Target, the phosphogluconate repressor HexR (RpiR family, Gammaproteobacteria; possibly a single domain of it): MNMLEKIQSRLEHLSKSERKVAEVILATPAQAIHSSIAALALEAGVSEPTVNRFCRSLETRGFPDFKLHLAQSLAHGTLYVNRQRR
Starting binder, a nanobody (VHH) of 114 residues: QVQLVESGGGLVQAGGSLRLSCAASGSDLPILADGWYRQAPGKQRELVAAITLSGKTYYADSVKGRFTLSRDNAKNTVYLQMNSLKPEDTAVYYCNVFAGGYYWGQGTQVTVSS

Structure prediction before any mutation:
């Protein structure tokens, strides 16, 4: 399960504050992979510990590890799924 | 599988306006994010505007104050109102939604003549 699918499947199990992190990431994913933890926390309106808890809830070792997984998921083709329709 | 129907592109003079629409259908999962990207010839696709599930909006600096993104949840449709158009806005515009993954429209051409 790639990181994007994991975020969707776990959404109902995240805390309210962790959901704010998820929403920002899904709306602006390219910005998210280039953000510092402080910038993302500010954008989402949460604390940096909340961003770290979000990352651990998605079974990653922290924000840098989460960003690597997110970047890999974006590169592997969910950006082009609709091009495969007839 | 999510299907996206884009409309509203075309040729317009500088200073004019266009309204793009993107209607989504066929998703078994909730749509968690919607947005518009654009790609000009020889350039990378760039984010123009995005809206979160809770309704927070983001705009590229180059379009702030001129473009407005809105969403009609009853119709699963997002709109991009593009005012004060400039030749630099000329691009193919792609709508984008997240529902378990990112889905893209086929693109609609916007051409702004001087």
């Amino acid at each position: 399960m790639n990181m994007l699918e994991k975020i969707q499947s776990r959404l109902e199990h995240l805390s309210k504050s962790e959901r704010k992190v998820a929403e920002v990431i899904l709306a602006t994913p390219a910005q998210a992979i280039h953000s510092s933890i402080a910038a993302l926390a500010l954008e989402a309106g949460v604390s940096e510990p909340t961003v770290n808890r979000f990352c651990r809830s998605l079974e990653t070792r922290g924000f840098p590890d989460f960003k690597l997984h997110l970047a890999q998921s974006l590169a592997h083709g969910t950006l082009y799924v609709n091009r495969q329709r007839r | 599988q999510v299907q996206l129907v884009e409309s509203g592109g075309g040729l317009v003079q500088a200073g004019g306006s266009l309204r793009l629409s993107c209607a989504a259908s066929g998703s078994d999962l909730p749509i968690l994010a919607d947005g518009w990207y654009r790609q000009a010839p020889g350039k990378q696709r760039e984010l123009v505007a995005a809206i979160t599930l809770s309704g927070k909006t983001y705009y590229a600096d180059s379009v702030k104050g001129r473009f407005t993104l809105s969403r009609d949840n009853a119709k699963n449709t997002v709109y991009l109102q593009m005012n004060s158009l400039k030749p630099e806005d000329t691009a193919v515009y792609y709508c984008n939604v997240f529902a378990g993954g990112y889905y893209w429209g086929q693109g609609t051409q916007v051409t702004v003549s001087s």

Residues are numbered sequentially along each chain shown. The structures here are all computed models, and changes in binding were judged by how a structure predictor scored the interface, with nothing tested at the bench.

The modelled site on HexR is mostly helical. Its greasy part is formed by the target's L4, L11, L26, A27, P29 and L74, with the polar Q8 among them. Along one side sit the acidic E23 and E43, and loop residues such as T28 and T78 complete the edge. In the starting model, the binder's CDR1 placed L29, L32 and A33 over Q8, L11, L26 and A27. CDR2 lay along the acidic side: T52 and L53 met E23, S54 hydrogen-bonded to E23 through both its backbone and its side chain, and the K56 side chain bonded to the backbone of E43. In CDR3, F98 packed against L4, Q8 and L26, the backbone of G100 bonded to Q8, and Y102 reached L4, P29 and L74 while its side chain bonded to the backbone of L26.

Round 1 tried G101→T in the binder's CDR3. G101 had no steady contact with the target. The modelled interface deteriorated badly, so the starting design remained the current lead. The predictor could not place the complex with confidence, which leaves no new contacts to read. One possible reason is that threonine is bulkier than glycine and restricts the loop more.

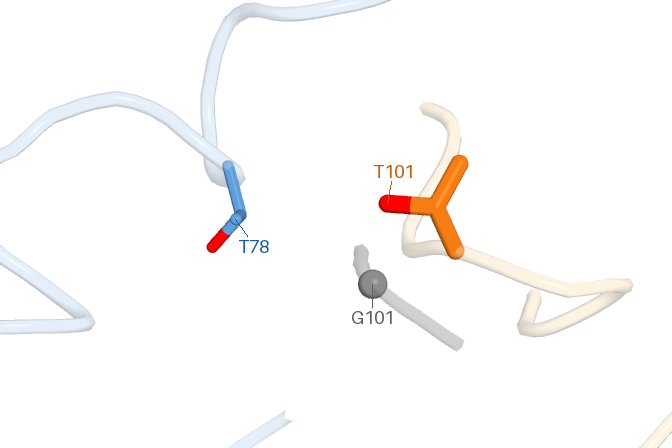
G101→T, with the old side chain in gray, the new one in orange and the target's T78 in blue. The close-ups each come from a single predicted structure, whose polar contacts are dashed; the text counts only contacts that most of the models share.

Round 2 returned to the same glycine with G101→R. This edit was predicted to be helpful, and the arginine version became the current lead. R101 itself made no steady contact with the target, but the backbone of P30, in CDR1, now bonded to Q8. The contacts do not show how the arginine would bring that about.

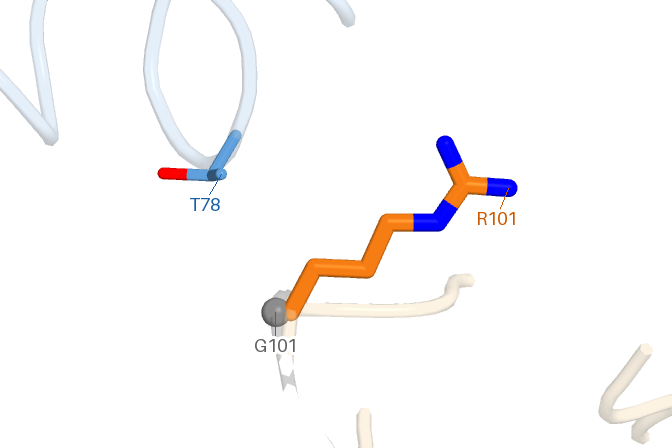
G101→R in the binder, drawn with the target's T78.

Round 3 moved one residue back, to G100→W. The backbone of G100 bonded to the target's Q8. The edit was expected to reduce affinity by a wide margin, and it was not kept. No reliable pose came out of the model. Tryptophan is the largest side chain and glycine has none, so crowding against Q8 is a likely cause.

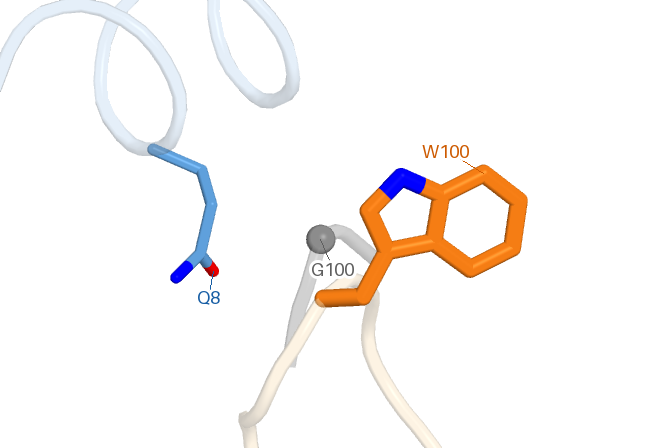
G100→W laid onto the earlier pose, with the target's Q8.

Round 4 changed three neighbours in CDR2 at once: T52→E/L53→K/S54→Q. T52 packed against E23 and hydrogen-bonded to it, L53 only grazed it, and S54 bonded to it. The triple edit ranked far worse, and the current lead stood. The predicted complex was too uncertain to give contacts. A glutamate facing the target's E23 would set two negative charges against each other, which may have hurt, but the round cannot separate the three edits.

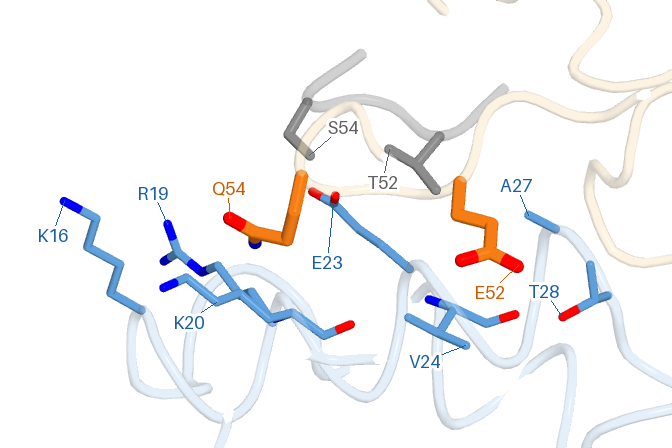
T52→E and S54→Q laid onto the earlier pose, with the target's K16, R19, K20, E23, V24, A27 and T28.

Round 5 took position 52 alone, with T52→Y. The threonine's packing and hydrogen bond to E23 were at stake. The predicted effect was strongly negative, and threonine stayed. Again the model gave no trustworthy placement. Tyrosine is much larger than threonine, so the likeliest problem is lack of room.

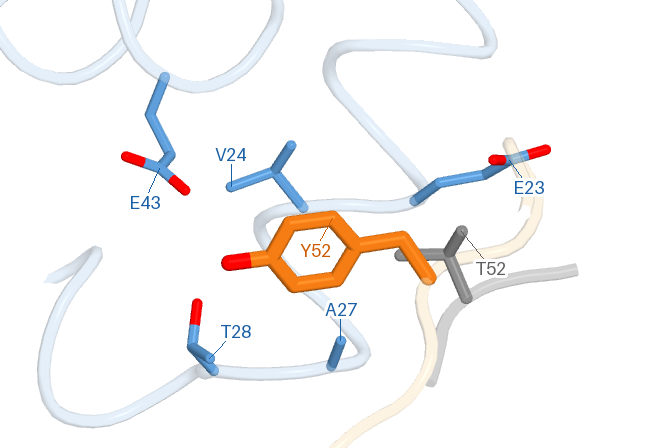
T52→Y laid onto the earlier pose, with the target's E23, V24, A27, T28 and E43.

Round 6 tested A99→D in CDR3. A99 made only a light touch on the target's Q8. The edit was predicted to be very harmful, and the alanine was retained. No dependable contacts could be read for D99. A plausible reason is that the aspartate brought a charge into a close-fitting, largely uncharged part of the interface.

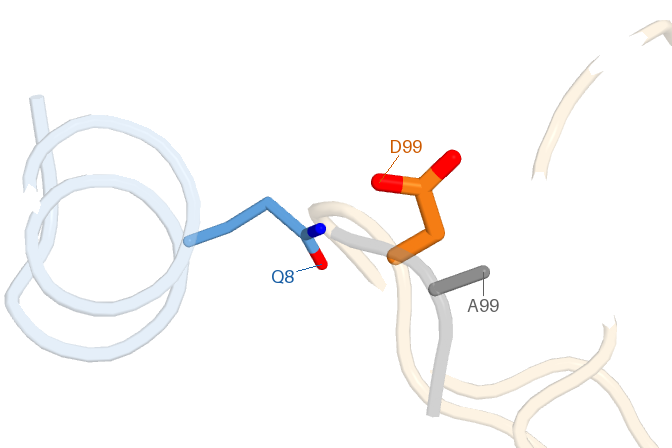
A99→D laid onto the earlier pose, with the target's Q8.

Round 7 exchanged one basic residue for another, K56→R. The lysine's side chain bonded to the backbone of E43 and formed a salt bridge with the same residue. The edit was predicted to be harmless, with no real change in rank, and the current lead kept its lysine. R56 held the bond to the backbone of E43 but not the salt bridge, and Y58 lost its packing on A27. The similar result probably reflects the positive charge that both side chains carry.

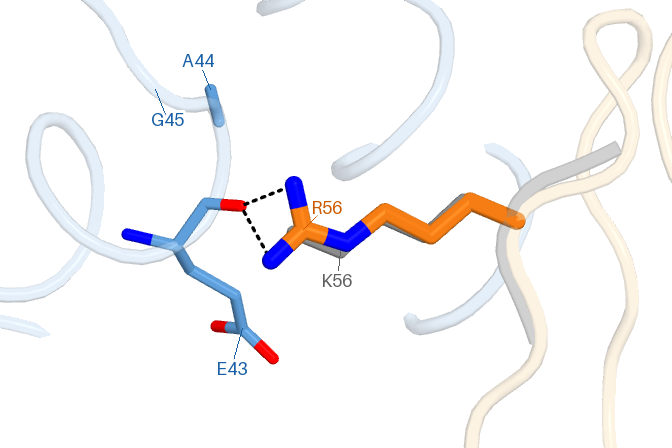
K56→R in the binder, with the target's E43, A44 and G45.

Round 8 came back to the glycine that bonds to Q8, this time with G100→L. The modelled interface deteriorated, though less than it had with tryptophan, and the edit was dropped. L100 preserved the backbone bond to Q8 and packed against that residue, while L47 gained contact with T28. Against that, L29 lost its packing on Q8, P30 its backbone bond to Q8, and Y58 its packing on A27. The added bulk probably displaced neighbours that had been using the same surface.

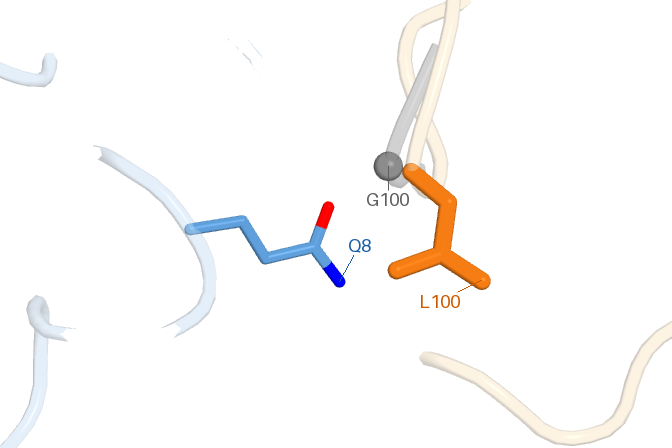
G100→L in the binder, with the target's Q8.

Round 9 was T52→V, at the position where threonine both packed against E23 and hydrogen-bonded to it. The edit was expected to enhance affinity, and V52 entered the current lead. The hydrogen bond was gone, but V52 packed on both E23 and A27, and L47 touched T28. A33 lost its contact with A27. Valine is close to threonine in size but less polar, which likely suits the greasy A27.

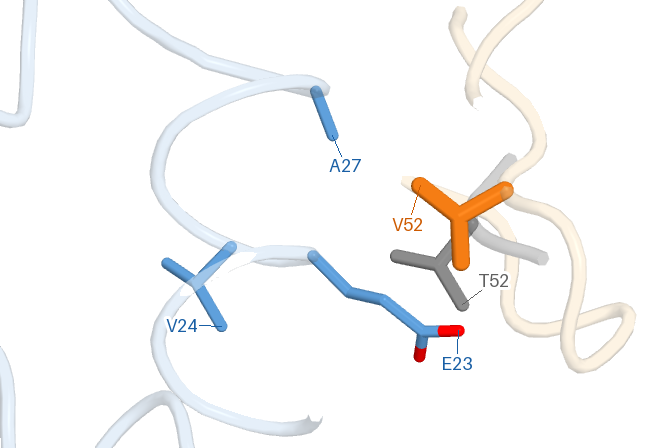
T52→V in the binder, with the target's E23, V24 and A27.

Round 10 combined S54→G/G100→P/R101→Q. S54 bonded to E23 through backbone and side chain, G100 bonded to Q8 through its backbone, and R101 had no steady contact. Together the edits ranked far worse, so none was carried forward. The pose was not reliable enough to show what replaced those bonds. Glycine has no side chain with which to keep the S54 side-chain bond, but the share of each edit is unknown.

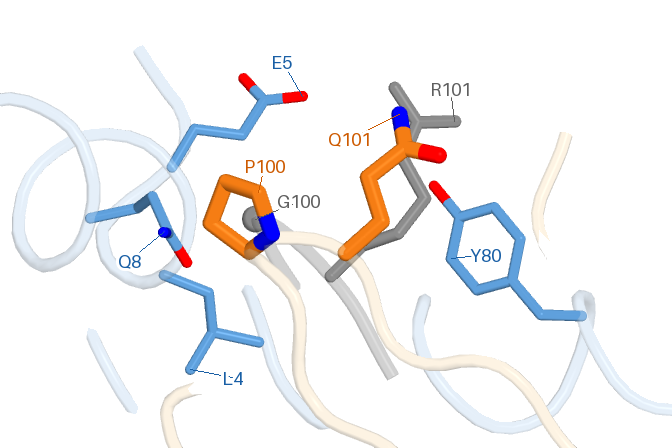
G100→P and R101→Q laid onto the earlier pose, with the target's L4, E5, Q8 and Y80.

Round 11 altered three CDR3 aromatics, F98→Y/Y102→S/Y103→R. F98 packed on L4, Q8 and L26. Y102 packed on L4 and P29, and its side chain bonded to the backbone of L26. Y103 had no steady contact. A large loss of affinity was predicted, and all three aromatics stayed. The model offered no firm arrangement for the variant. Serine is too small to replace tyrosine's packing, which may explain part of the loss, though the edits were not tested apart.

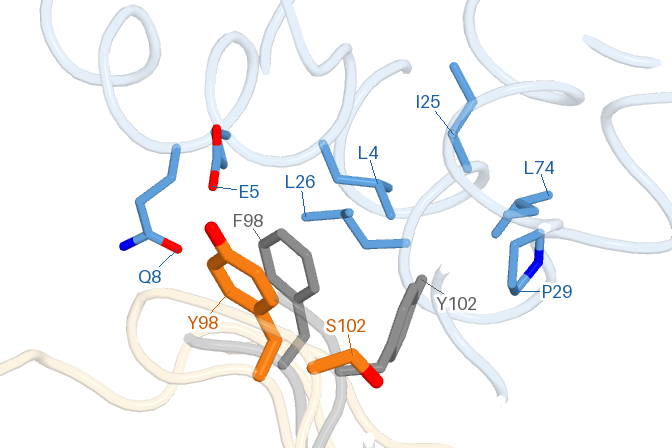
Y102→S and F98→Y laid onto the earlier pose, with the target's L4, E5, Q8, I25, L26, P29 and L74.

Round 12 made a single edit in CDR1, L32→N. L32 packed against Q8, L11 and L26. The predicted effect was negative and large, and leucine was kept. No confident set of contacts emerged for N32. Asparagine is polar, so it is probably a poor partner for the target's two leucines.

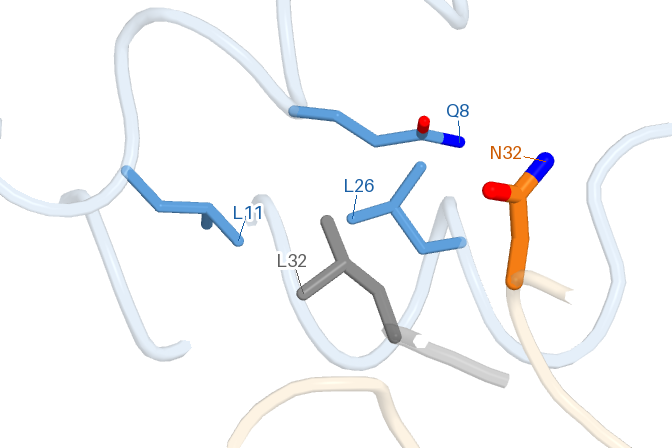
L32→N in the binder, with the target's Q8, L11 and L26.

Round 13 tried P30→Q, where the proline's backbone bonded to Q8. The modelled interface became much worse, and the current lead was unchanged. Yet Q30 retained the backbone bond and added a side-chain bond to Q8; the only listed loss was the packing of L29 on Q8. These contacts do not account for so large a drop.

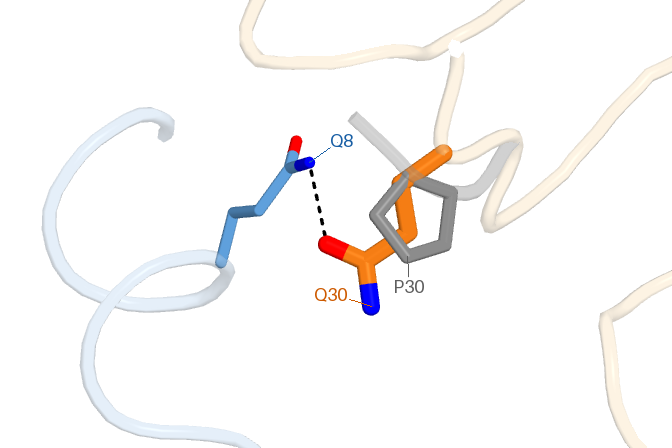
P30→Q in the binder, with the target's Q8.

Round 14 put a smaller polar residue at the same place, P30→S. It too was predicted to be severely harmful, and proline remained. This time the complex could not be placed with confidence. Glutamine and serine are both more flexible than proline, so a loss of loop rigidity could underlie both results.

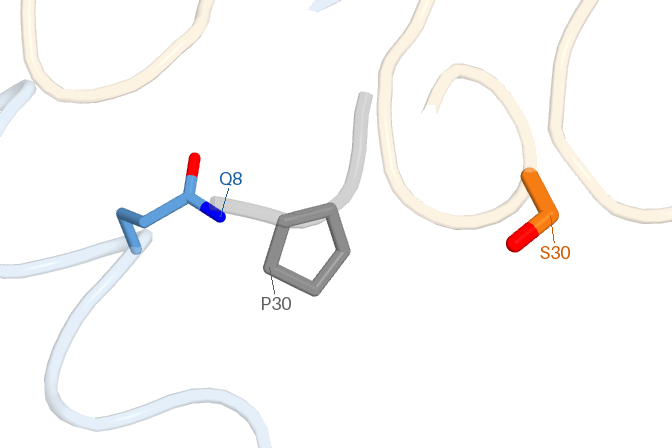
P30→S laid onto the earlier pose, with the target's Q8.

Round 15 joined L53→M/G100→V/Y102→S. L53 brushed E23, G100 supplied its backbone bond to Q8, and Y102 packed on L4 and P29 and bonded to the backbone of L26. The set was expected to reduce affinity greatly, and it was discarded. The new contacts could not be assigned. Losing the tyrosine's ring and hydroxyl is a reasonable suspect, but valine at 100 may have contributed.

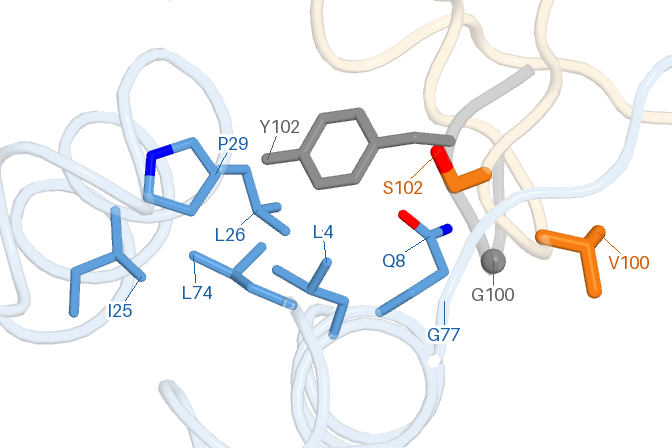
Y102→S and G100→V in the binder, with the target's L4, Q8, I25, L26, P29, L74 and G77.

Round 16 combined L32→F/L53→P/R101→F. L32 packed on Q8, L11 and L26, L53 made a slight contact with E23, and R101 had none that was steady. The variant ranked far below the current lead, which therefore stood. With no settled pose, the round cannot say which edit mattered. Phenylalanine is greasy like leucine but larger, so it may not have fitted at 32.

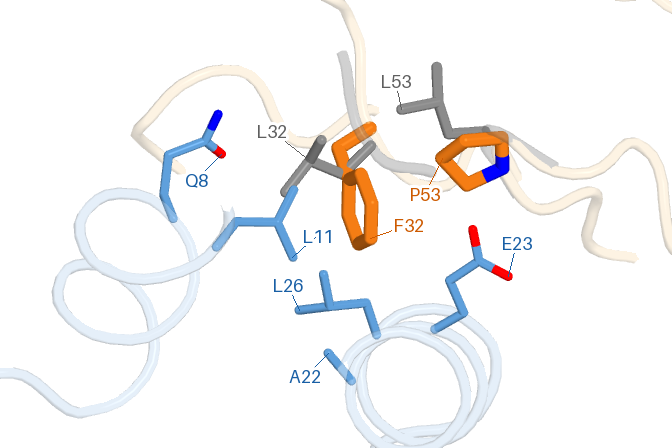
L32→F and L53→P laid onto the earlier pose, with the target's Q8, L11, A22, E23 and L26.

Round 17 tried A33→V/L53→R/K56→R. A33 packed on L26, L53 barely met E23, and the K56 side chain bonded to the backbone of E43. The modelled interface improved, and all three edits joined the current lead. V33 reached both L26 and A27, R53 lightly touched E12 and E23, and R56 bonded to the backbone of E43 and formed a salt bridge with it; V52 no longer packed on A27. More greasy surface and more positive charge near acidic residues both fit the gain. K56→R alone had made little difference earlier, but the round does not divide the credit.

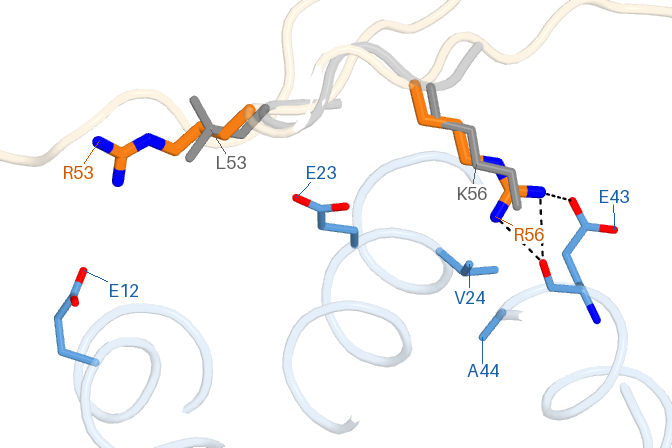
K56→R and L53→R in the binder, with the target's E12, E23, V24, E43 and A44.

Round 18 combined V33→K/V52→R/G100→T. V33 packed on L26 and A27, V52 on E23, and the backbone of G100 bonded to Q8. The predicted effect was heavily negative, and the current lead was left as it was. No contacts could be trusted in the variant. A charged lysine is unlikely to suit the greasy L26 and A27, although the other two edits may share the blame.

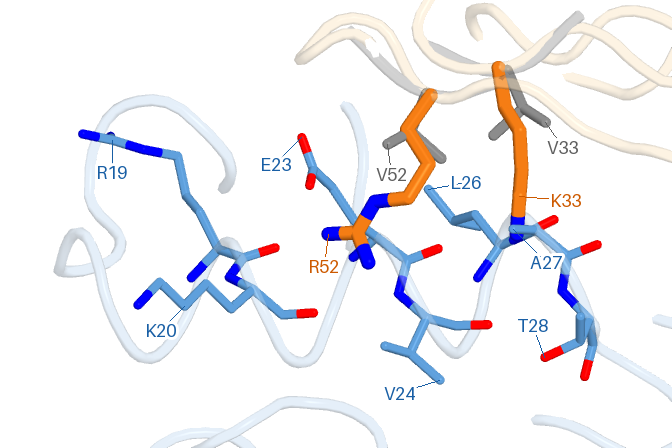
V52→R and V33→K laid onto the earlier pose, with the target's R19, K20, E23, V24, L26, A27 and T28.

Round 19 repeated A99→D on the updated lead, where A99 still touched Q8 only lightly. Once more it was predicted to be very harmful, and alanine stayed. The model again failed to fix a pose. The improved surroundings did not make the aspartate tolerable, which fits the earlier inference about an unwelcome charge.

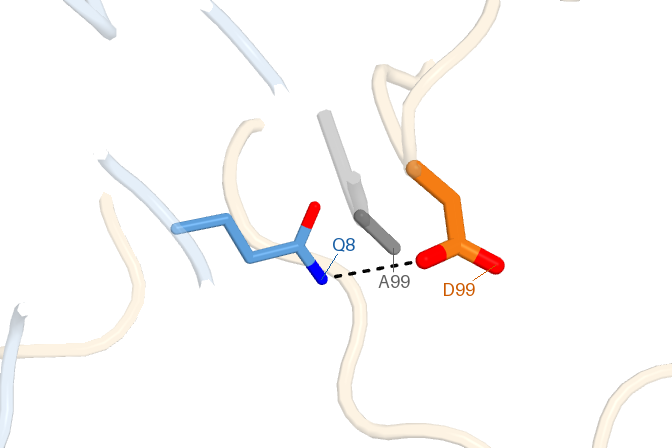
A99→D in the binder, with the target's Q8.

The overall best was therefore the lead from round 17, carrying A33→V, T52→V, L53→R, K56→R and G101→R. It ranked far better than the starting design, with a confidently predicted interface.

Best design: QVQLVESGGGLVQAGGSLRLSCAASGSDLPILVDGWYRQAPGKQRELVAAIVRSGRTYYADSVKGRFTLSRDNAKNTVYLQMNSLKPEDTAVYYCNVFAGRYYWGQGTQVTVSS

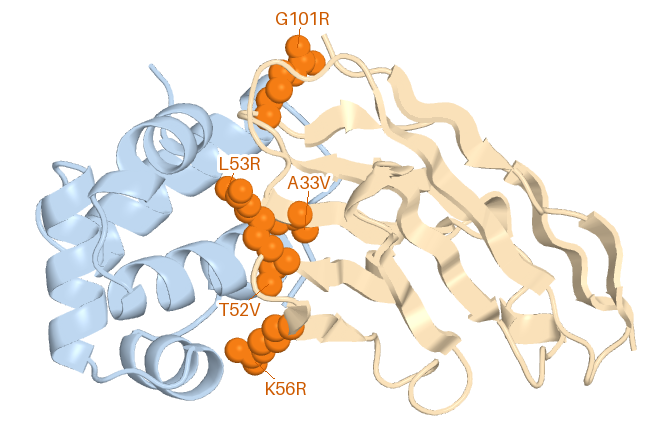
The whole final complex, with the target in pale blue, the binder in pale orange and the side chains that differ from the start as orange spheres.

For this target, the predictions favor a greasy centre with basic residues at its acidic edge. In CDR1, L32 should stay greasy and of leucine's size: asparagine failed alone, and phenylalanine failed in a combination. Valine at 33 is compatible with L26 and A27, though it was tested only alongside other edits. P30 is best kept, since glutamine and serine each did badly there.

In CDR2, position 52 wants a small, greasy side chain; valine beat threonine, and tyrosine was too much. S54, which bonds to E23 twice over, is worth keeping, although it was changed only in combinations. Arginine or lysine serves at 56 beside E43. Arginine at 53 was part of a helpful set, but its own effect is unknown.

In CDR3, F98 and Y102 supply the aromatic contacts with L4, Q8, L26 and P29. Every set that altered them lost heavily, though neither was tested alone. Glycine is favored at 100, where tryptophan and leucine each hurt and every combination that replaced it failed. Alanine suits 99, and aspartate should be avoided there. Arginine at 101 was predicted to help for reasons the contacts leave open, whereas threonine was harmful.